# Side-chain requirements for a minibinder against a MaoC family dehydratase

The surface that the binder covers on this bacterial MaoC family dehydratase is built from helices, strands and loops. The helices present mostly nonpolar side chains, the neighboring strands carry a cluster of asparagines and an arginine, and the loops offer both backbone groups and hydrophobic side chains. A 63-residue minibinder lies across this surface, using its first two helices and the loops that follow them.

Target sequence: MVEFDRSVLGKESAPVTYEVEKGAIRKFAEAIGDPNPIYYDEEAAKKAGLKGIIAPPTFFCTFLPRELPDLKMEFGRVRLNGGNEYEYFHPIHPGDRITVTAKYTDVTEKTGRTGKMVFIITEVTYTNQEGTVVAKARNTGIRRE

Starting binder sequence: MSEEDIENFAEAAVKQMKDNGYREVSDSQVQALYEMIEEKGLEISYETLKKELEELMKELLKQ

The predicted pose of the binder on its target:
Amino acid sequence: MVEFDRSVLGKESAPVTYEVEKGAIRKFAEAIGDPNPIYYDEEAAKKAGLKGIIAPPTFFCTFLPRELPDLKMEFGRVRLNGGNEYEYFHPIHPGDRITVTAKYTDVTEKTGRTGKMVFIITEVTYTNQEGTVVAKARNTGIRRE
Amino acid sequence: MSEEDIENFAEAAVKQMKDNGYREVSDSQVQALYEMIEEKGLEISYETLKKELEELMKELLKQ
Repeated sequence: MVEFDRSVLGKESAPVTYEVEKGAIRKFAEAIGDPNPIYYDEEAAKKAGLKGIIAPPTFFCTFLPRELPDLKMEFGRVRLNGGNEYEYFHPIHPGDRITVTAKYTDVTEKTGRTGKMVFIITEVTYTNQEGTVVAKARNTGIRRE
Repeated sequence: MSEEDIENFAEAAVKQMKDNGYREVSDSQVQALYEMIEEKGLEISYETLKKELEELMKELLKQ
């Protein structure tokens, strides 16, 4: 196994809190090209059975975490992005406050024909002002020689 | 956090654009996403972001 500081696994980044702003929701919805009126119009959202405007599910990508504790890994001059996965549990509305924390949850090594690869899994947790986890993200980082 | 966070943001946004039927990323879409990243204080140029978003769209369309 590649050497790294195992004590960092499970340690959370310093929390950071963002306010959900109606204008940011609108800008994001326009950028991703989603015309659904529930992102723009309070009355339309209420007619759809919602309490009001909600953010599109992927809006959580705009809430960036603070820096994670250093893994102190010397291996891997090449760094690649292995992708993102999101779980959405609850919609969020203008005025909500979202606290973001992140942690490394797993470091695994695989050896293939091209050599050693290390997969680093980061979990990001989004928690609202009520203490409810509203979403989670799982990011995969890859290191190789 | 900077570069990886920007890449994660771009991938999420472009995936949603593709799912919404877009096959290209427009200049107005790039500008909107750039402003949101710039607001976070992240270091990326408009041209770098545009290139990454366009490349991500091409990559996702191959799948």

Every structure and every judgment of binding here comes from computation, with no experiment behind it. Each mutant is made from the best design so far, called the template, and is compared with it. All mutations are in the binder.

## The first helix, from the nonpolar patch to the asparagine cluster

M17F puts an aromatic ring in place of a methionine that rests against target I32. Computed binding goes down, and the mutant has no reliable placement on the target. A rigid ring may fit poorly where a flexible chain can adapt.

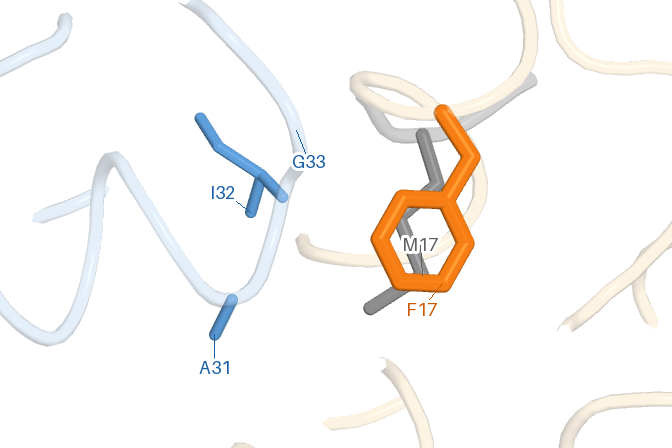
M17F beside target A31, I32 and G33, with the old side chain in gray, the new one in orange and target residues in blue. Here and below, any dashes link polar atoms that lie close in one sampled model; the description keeps to bonds found in a majority of the models.

M17Y replaces the same methionine, the partner of target I32, with tyrosine. This mutant comes out far behind in the prediction. Its pose is also uncertain, which is consistent with a site that has little room for aromatic side chains.

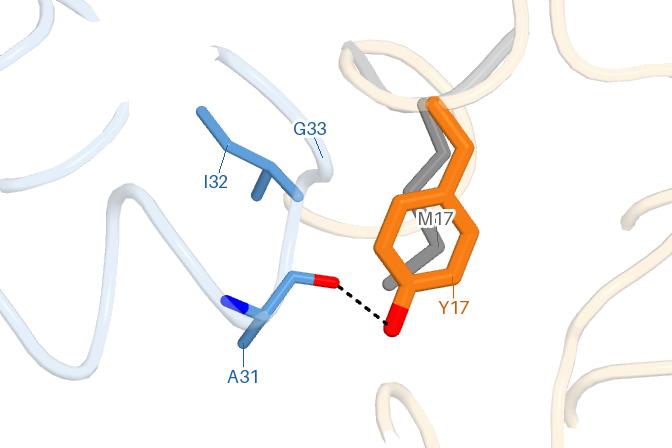
M17Y with target A31, I32 and G33.

N8D alters an asparagine that hydrogen-bonds to target N81, N84 and N139. The mutant scores below the template, and no dependable complex is predicted. Aspartate has nearly the same shape but carries a charge and lacks the amide's hydrogen-bond donor, so it probably cannot take over this role.

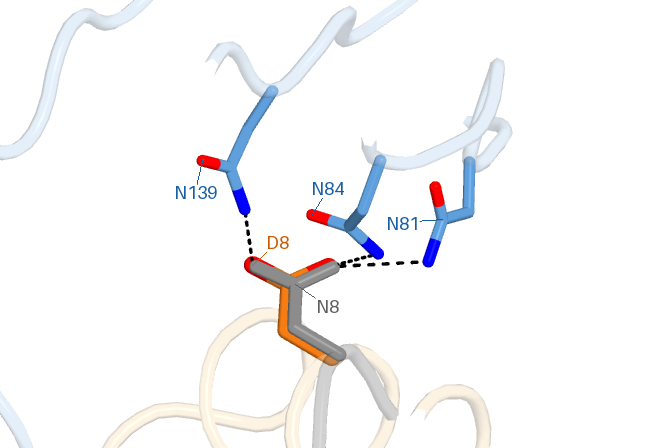
N8D among target N81, N84 and N139.

Q16E likewise turns an amide into an acid, here at a residue lying against target I32 and T58. Computed binding goes up, and the mutant becomes the template. E16 keeps those contacts, although it sits near the like charge of target D34, while binder K40 leaves target L64 and meets target Y18. These changes do not clearly explain the gain.

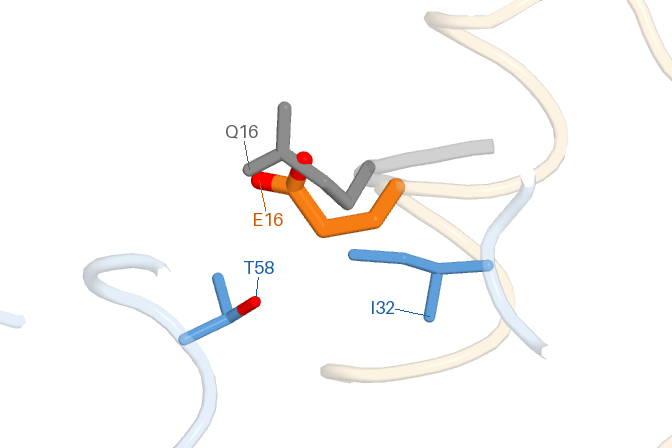
Q16E next to target I32 and T58.

## The second helix against the target's helical face

Q29D shortens and charges a glutamine that touches target A31 and hydrogen-bonds to its backbone. Computed binding goes down sharply, and the binder cannot be placed with confidence. The glutamine probably donates its bond to a backbone carbonyl, which aspartate cannot do.

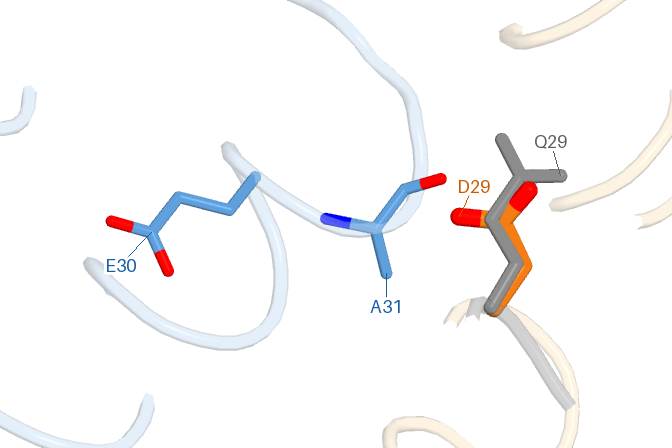
Q29D, laid onto the template's pose, near target E30 and A31.

Q29G removes the side chain that reaches target A31 altogether. The mutant scores far below the template, again without a trustworthy pose. Glycine may also loosen the helix, but the simplest reading of both substitutions is that the glutamine amide anchors this part of the binder.

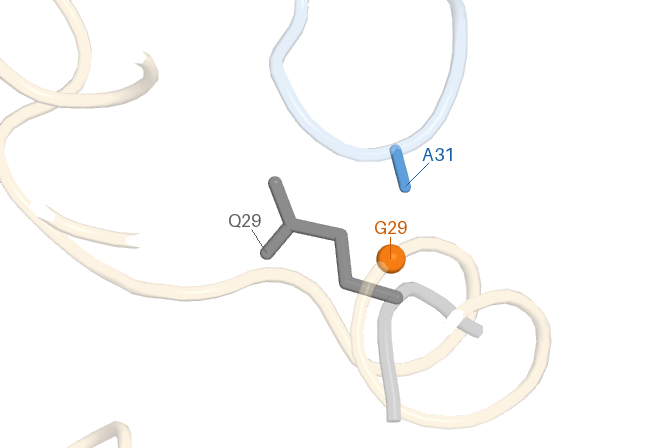
Q29G opposite target A31.

M36L places a branched side chain where the template's methionine contacts target F28, F59 and T62. It comes out far ahead in the prediction, making Q16E+M36L the template. L36 lies against target A24, K27 and F28, on neighboring turns of one helix. The more compact leucine probably nests well between those turns, and it has less flexibility to lose on burial.

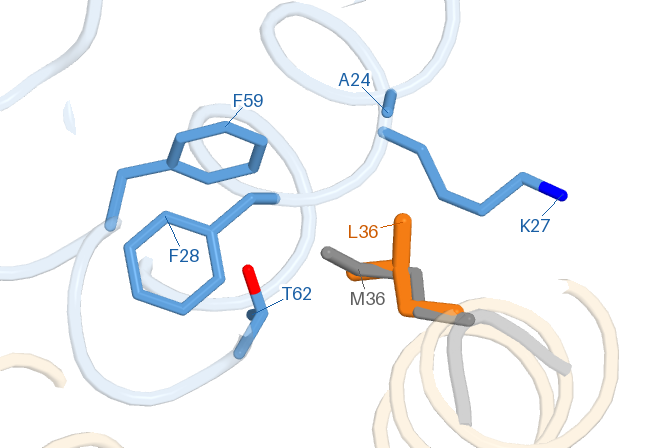
M36L with target A24, K27, F28, F59 and T62.

## The central contacts and the connecting loop

F9M exchanges a first-helix ring that sits on target C61 and T62 for a flexible chain. The mutant falls behind in the prediction. M9 touches the same residues, but the periphery shifts: among other changes, binder D5 replaces M1 against target L64, and binder E3 loses a salt bridge to target R79. The broad, rigid ring may seat the helix better.

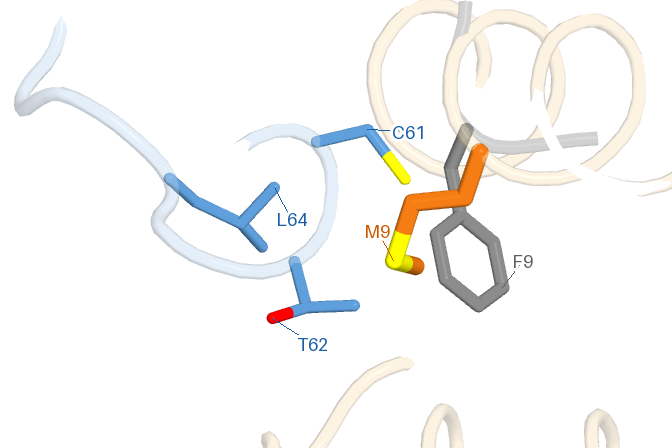
F9M beside target C61, T62 and L64.

Y22R changes a tyrosine in the loop between the binder's interface helices, where it leans on target G33. Computed binding goes down by a wide margin. R22 forms a hydrogen bond to the backbone of G33, while the salt bridge from binder E3 to target R79 disappears. The new bond apparently does not make up for the ring, which may also help shape the loop.

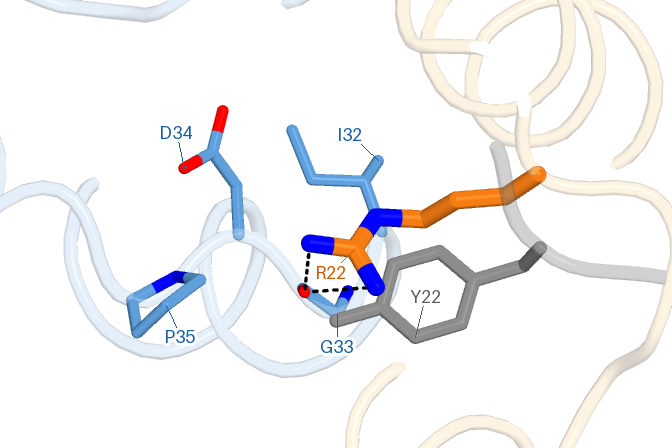
Y22R near target I32, G33, D34 and P35, with the old binder laid onto the new pose.

## Charged positions around the interface

E16K reverses the charge of the residue lying against target I32 and T58. The prediction is about level, so the template keeps glutamate. K16 retains the same packing, which argues against a specific need for negative charge. The aliphatic stem may matter more than the tip, though that leaves the earlier advantage over glutamine unexplained.

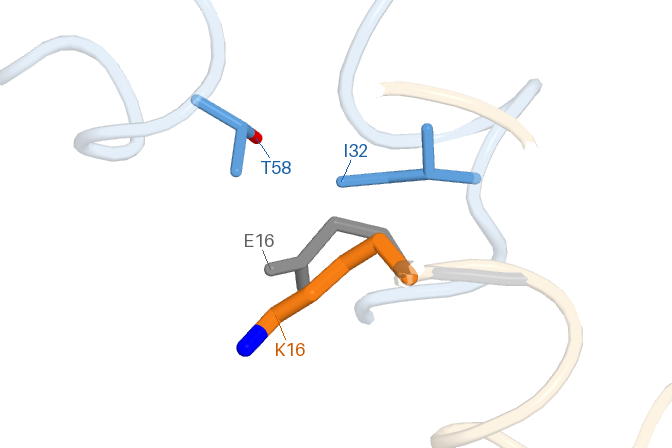
E16K next to target I32 and T58.

E4D shortens a glutamate near the start of the first helix that lies along target R79 and forms a salt bridge with it. Computed binding hardly moves, and the mutation is not kept. D4 preserves the salt bridge without the packing, and binder I37 gains contact with target L64. Side-chain length seems to matter little here.

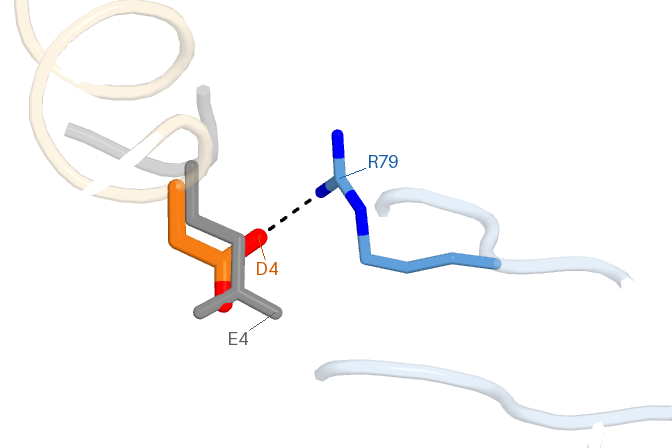
E4D with target R79.

K40Q removes the charge from a lysine at the end of the second helix, which touches target Y18, T62 and F63. The mutant scores about the same as the template, which stays in place. Q40 still meets Y18 and F63 and hydrogen-bonds to the backbone of T62, so a long, neutral polar side chain appears to serve equally well.

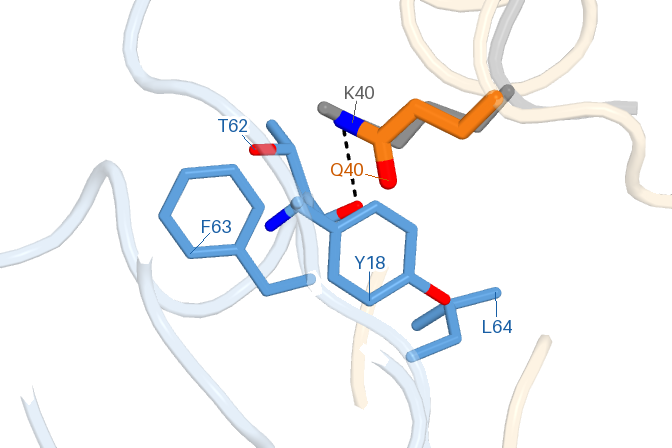
K40Q among target Y18, T62, F63 and L64.

## Where the target's helices meet its strands

A12I enlarges an alanine in the middle of the first helix, whose only partner in the template is target C61. Computed binding goes up, and the template becomes A12I+Q16E+M36L. I12 reaches target T58, F60 and Y86 as well as C61, suggesting that it fills a hydrophobic recess that alanine leaves partly empty. New hydrogen bonds from binder E11 to target N81 and binder E16 to target T58 may contribute, although binder E39 loses a salt bridge to target K27.

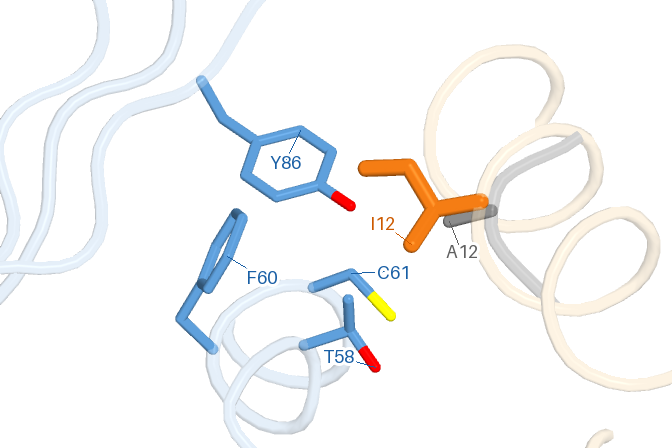
A12I with target T58, F60, C61 and Y86.

N8Y puts a large ring in place of the asparagine, which in this template hydrogen-bonds to target N84 and N139. The mutant comes out far behind in the prediction. Y8 rests on target C61 and N84 without those bonds, binder I12 loses target F60, and binder E16 loses its bond to target T58. Taken with N8D, this suggests that the asparagine cluster needs a small partner able both to donate and to accept hydrogen bonds.

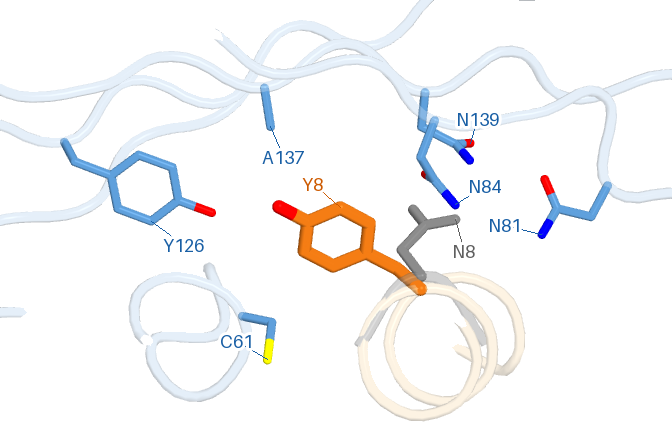
N8Y surrounded by target C61, N81, N84, Y126, A137 and N139.

## The flanks of the binder helices

E39D shortens a second-helix glutamate that now has no persistent contact with the target. Computed binding is essentially unchanged, and the template stands. D39 finds no lasting partner either, which probably explains the indifference.

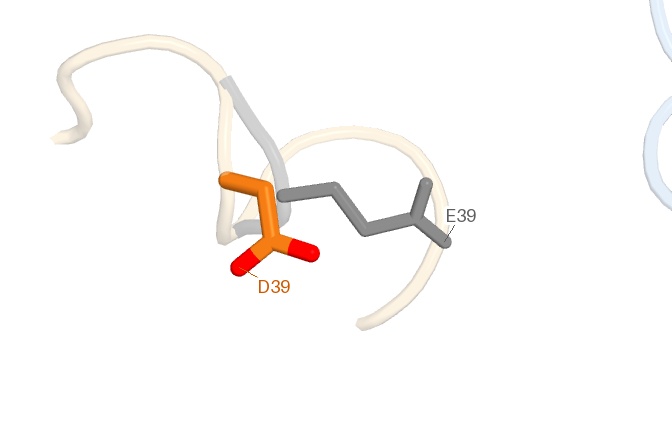
E39D, with no target residue near enough to be drawn.

A13V adds bulk to a first-helix alanine that only grazes target I32. The mutant draws about level in the prediction and is not carried forward. V13 contacts target F28 and the salt bridge from binder E39 to target K27 returns, but binder D5 and I37 part from target P65 and L64, respectively. The gains and losses may simply cancel.

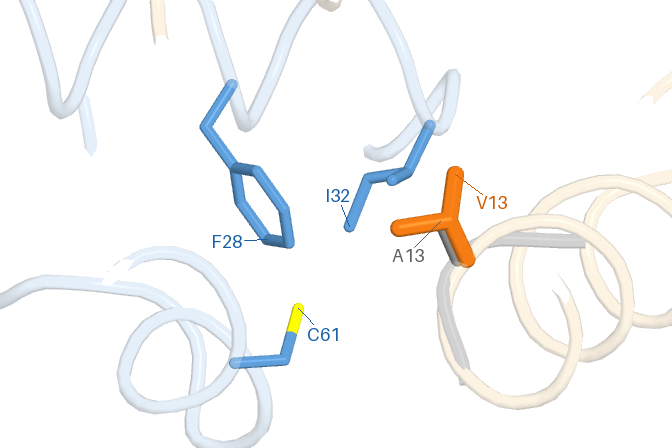
A13V near target F28, I32 and C61.

E4R places a positive charge where glutamate pairs with target R79. It scores roughly even with the template, so E4 remains. R4 makes no salt bridge and merely brushes target L68, Y104, T122 and N139. The original ion pair thus looks dispensable, perhaps because binder E3 and E7 also engage R79 in the template.

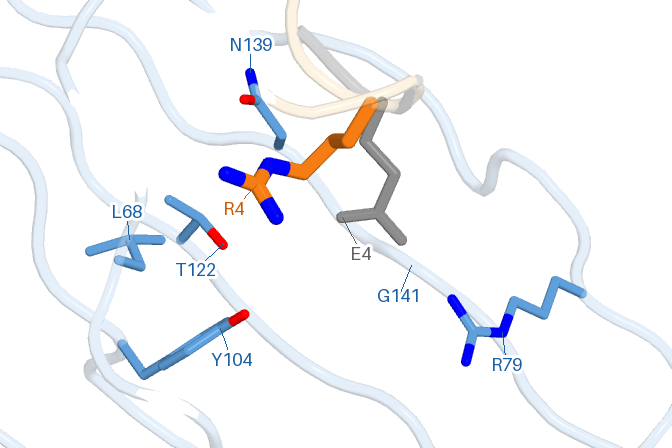
E4R with target L68, R79, Y104, T122, N139 and G141.

A32S adds a hydroxyl to a second-helix alanine that sits against target K27. Computed binding goes down. S32 keeps that contact, but among several shifts elsewhere, binder N8 loses its hydrogen bond to target N84 and binder I12 no longer reaches target F60. Serine is more polar than alanine and less favorable in a helix, and either property could disturb how the binder sits.

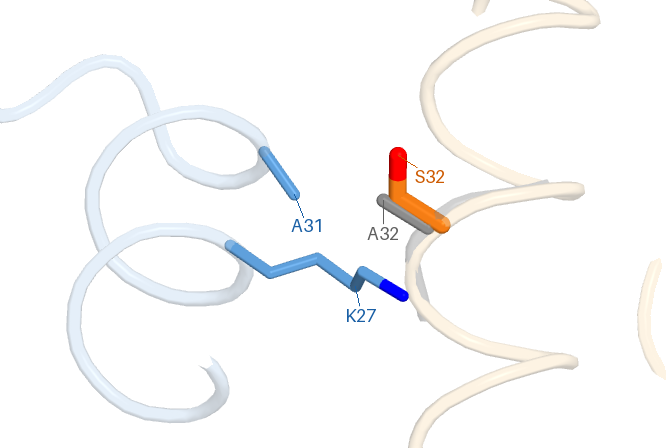
A32S beside target K27 and A31.

M17Y is now made in the A12I+Q16E+M36L template, where the methionine still rests on target I32. The mutant scores far below this template, and its position on the target is unresolved. The same result in two backgrounds suggests a local difficulty with the ring that the intervening mutations do not relieve.

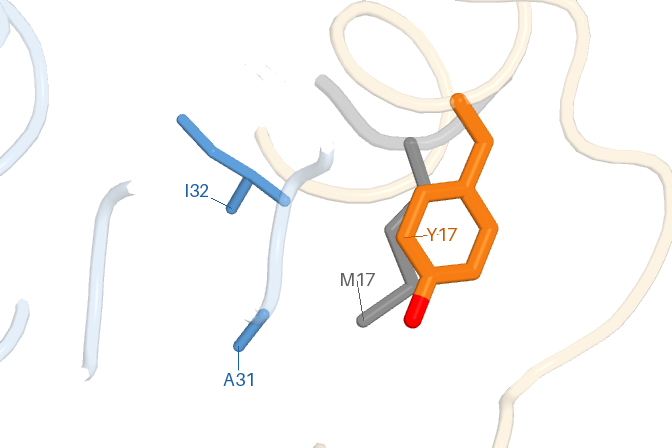
M17Y, laid onto the template's pose, near target A31 and I32.

## The interface as a whole

The best design overall is A12I+Q16E+M36L, which comes out far ahead of the starting binder in the prediction and has a confidently modelled interface.

Final binder sequence: MSEEDIENFAEIAVKEMKDNGYREVSDSQVQALYELIEEKGLEISYETLKKELEELMKELLKQ

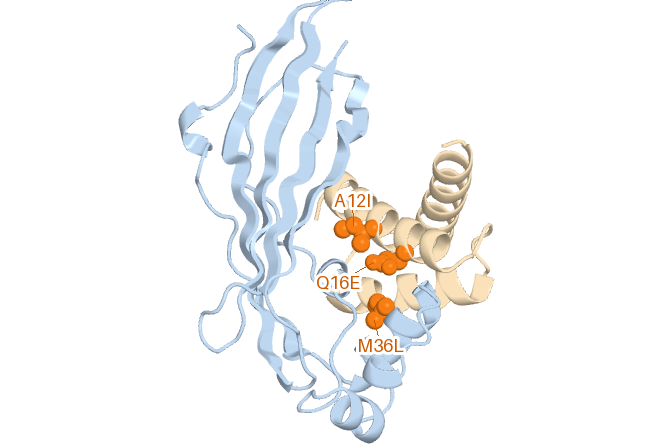
The final complex, with the target in pale blue, the binder in pale orange and the side chains of A12I+Q16E+M36L as orange spheres.

Against this target, the predictions favor hydrophobic side chains matched in shape to each site. On the binder, that means leucine at 36 against target A24, K27 and F28, isoleucine at 12 against target T58, F60, C61 and Y86, phenylalanine at 9 over target C61 and T62, and flexible methionine at 17 on target I32. They also favor neutral amides as polar anchors, with binder N8 in the target's asparagine cluster and binder Q29 on the backbone of target A31. Tyrosine at 22 and alanine at 32 are preferred to the replacements tried.

The changes to avoid, by the same predictions, are an aromatic ring at binder position 17, loss of the amide at 8 or 29, methionine at 9, arginine at 22 and serine at 32. Binder positions 4, 13, 39 and 40 tolerate the substitutions tested, and position 16 does about as well with lysine as with glutamate. Computed binding therefore appears to depend more on close nonpolar fit and well-placed amide hydrogen bonds than on any single charge around the edge of the interface.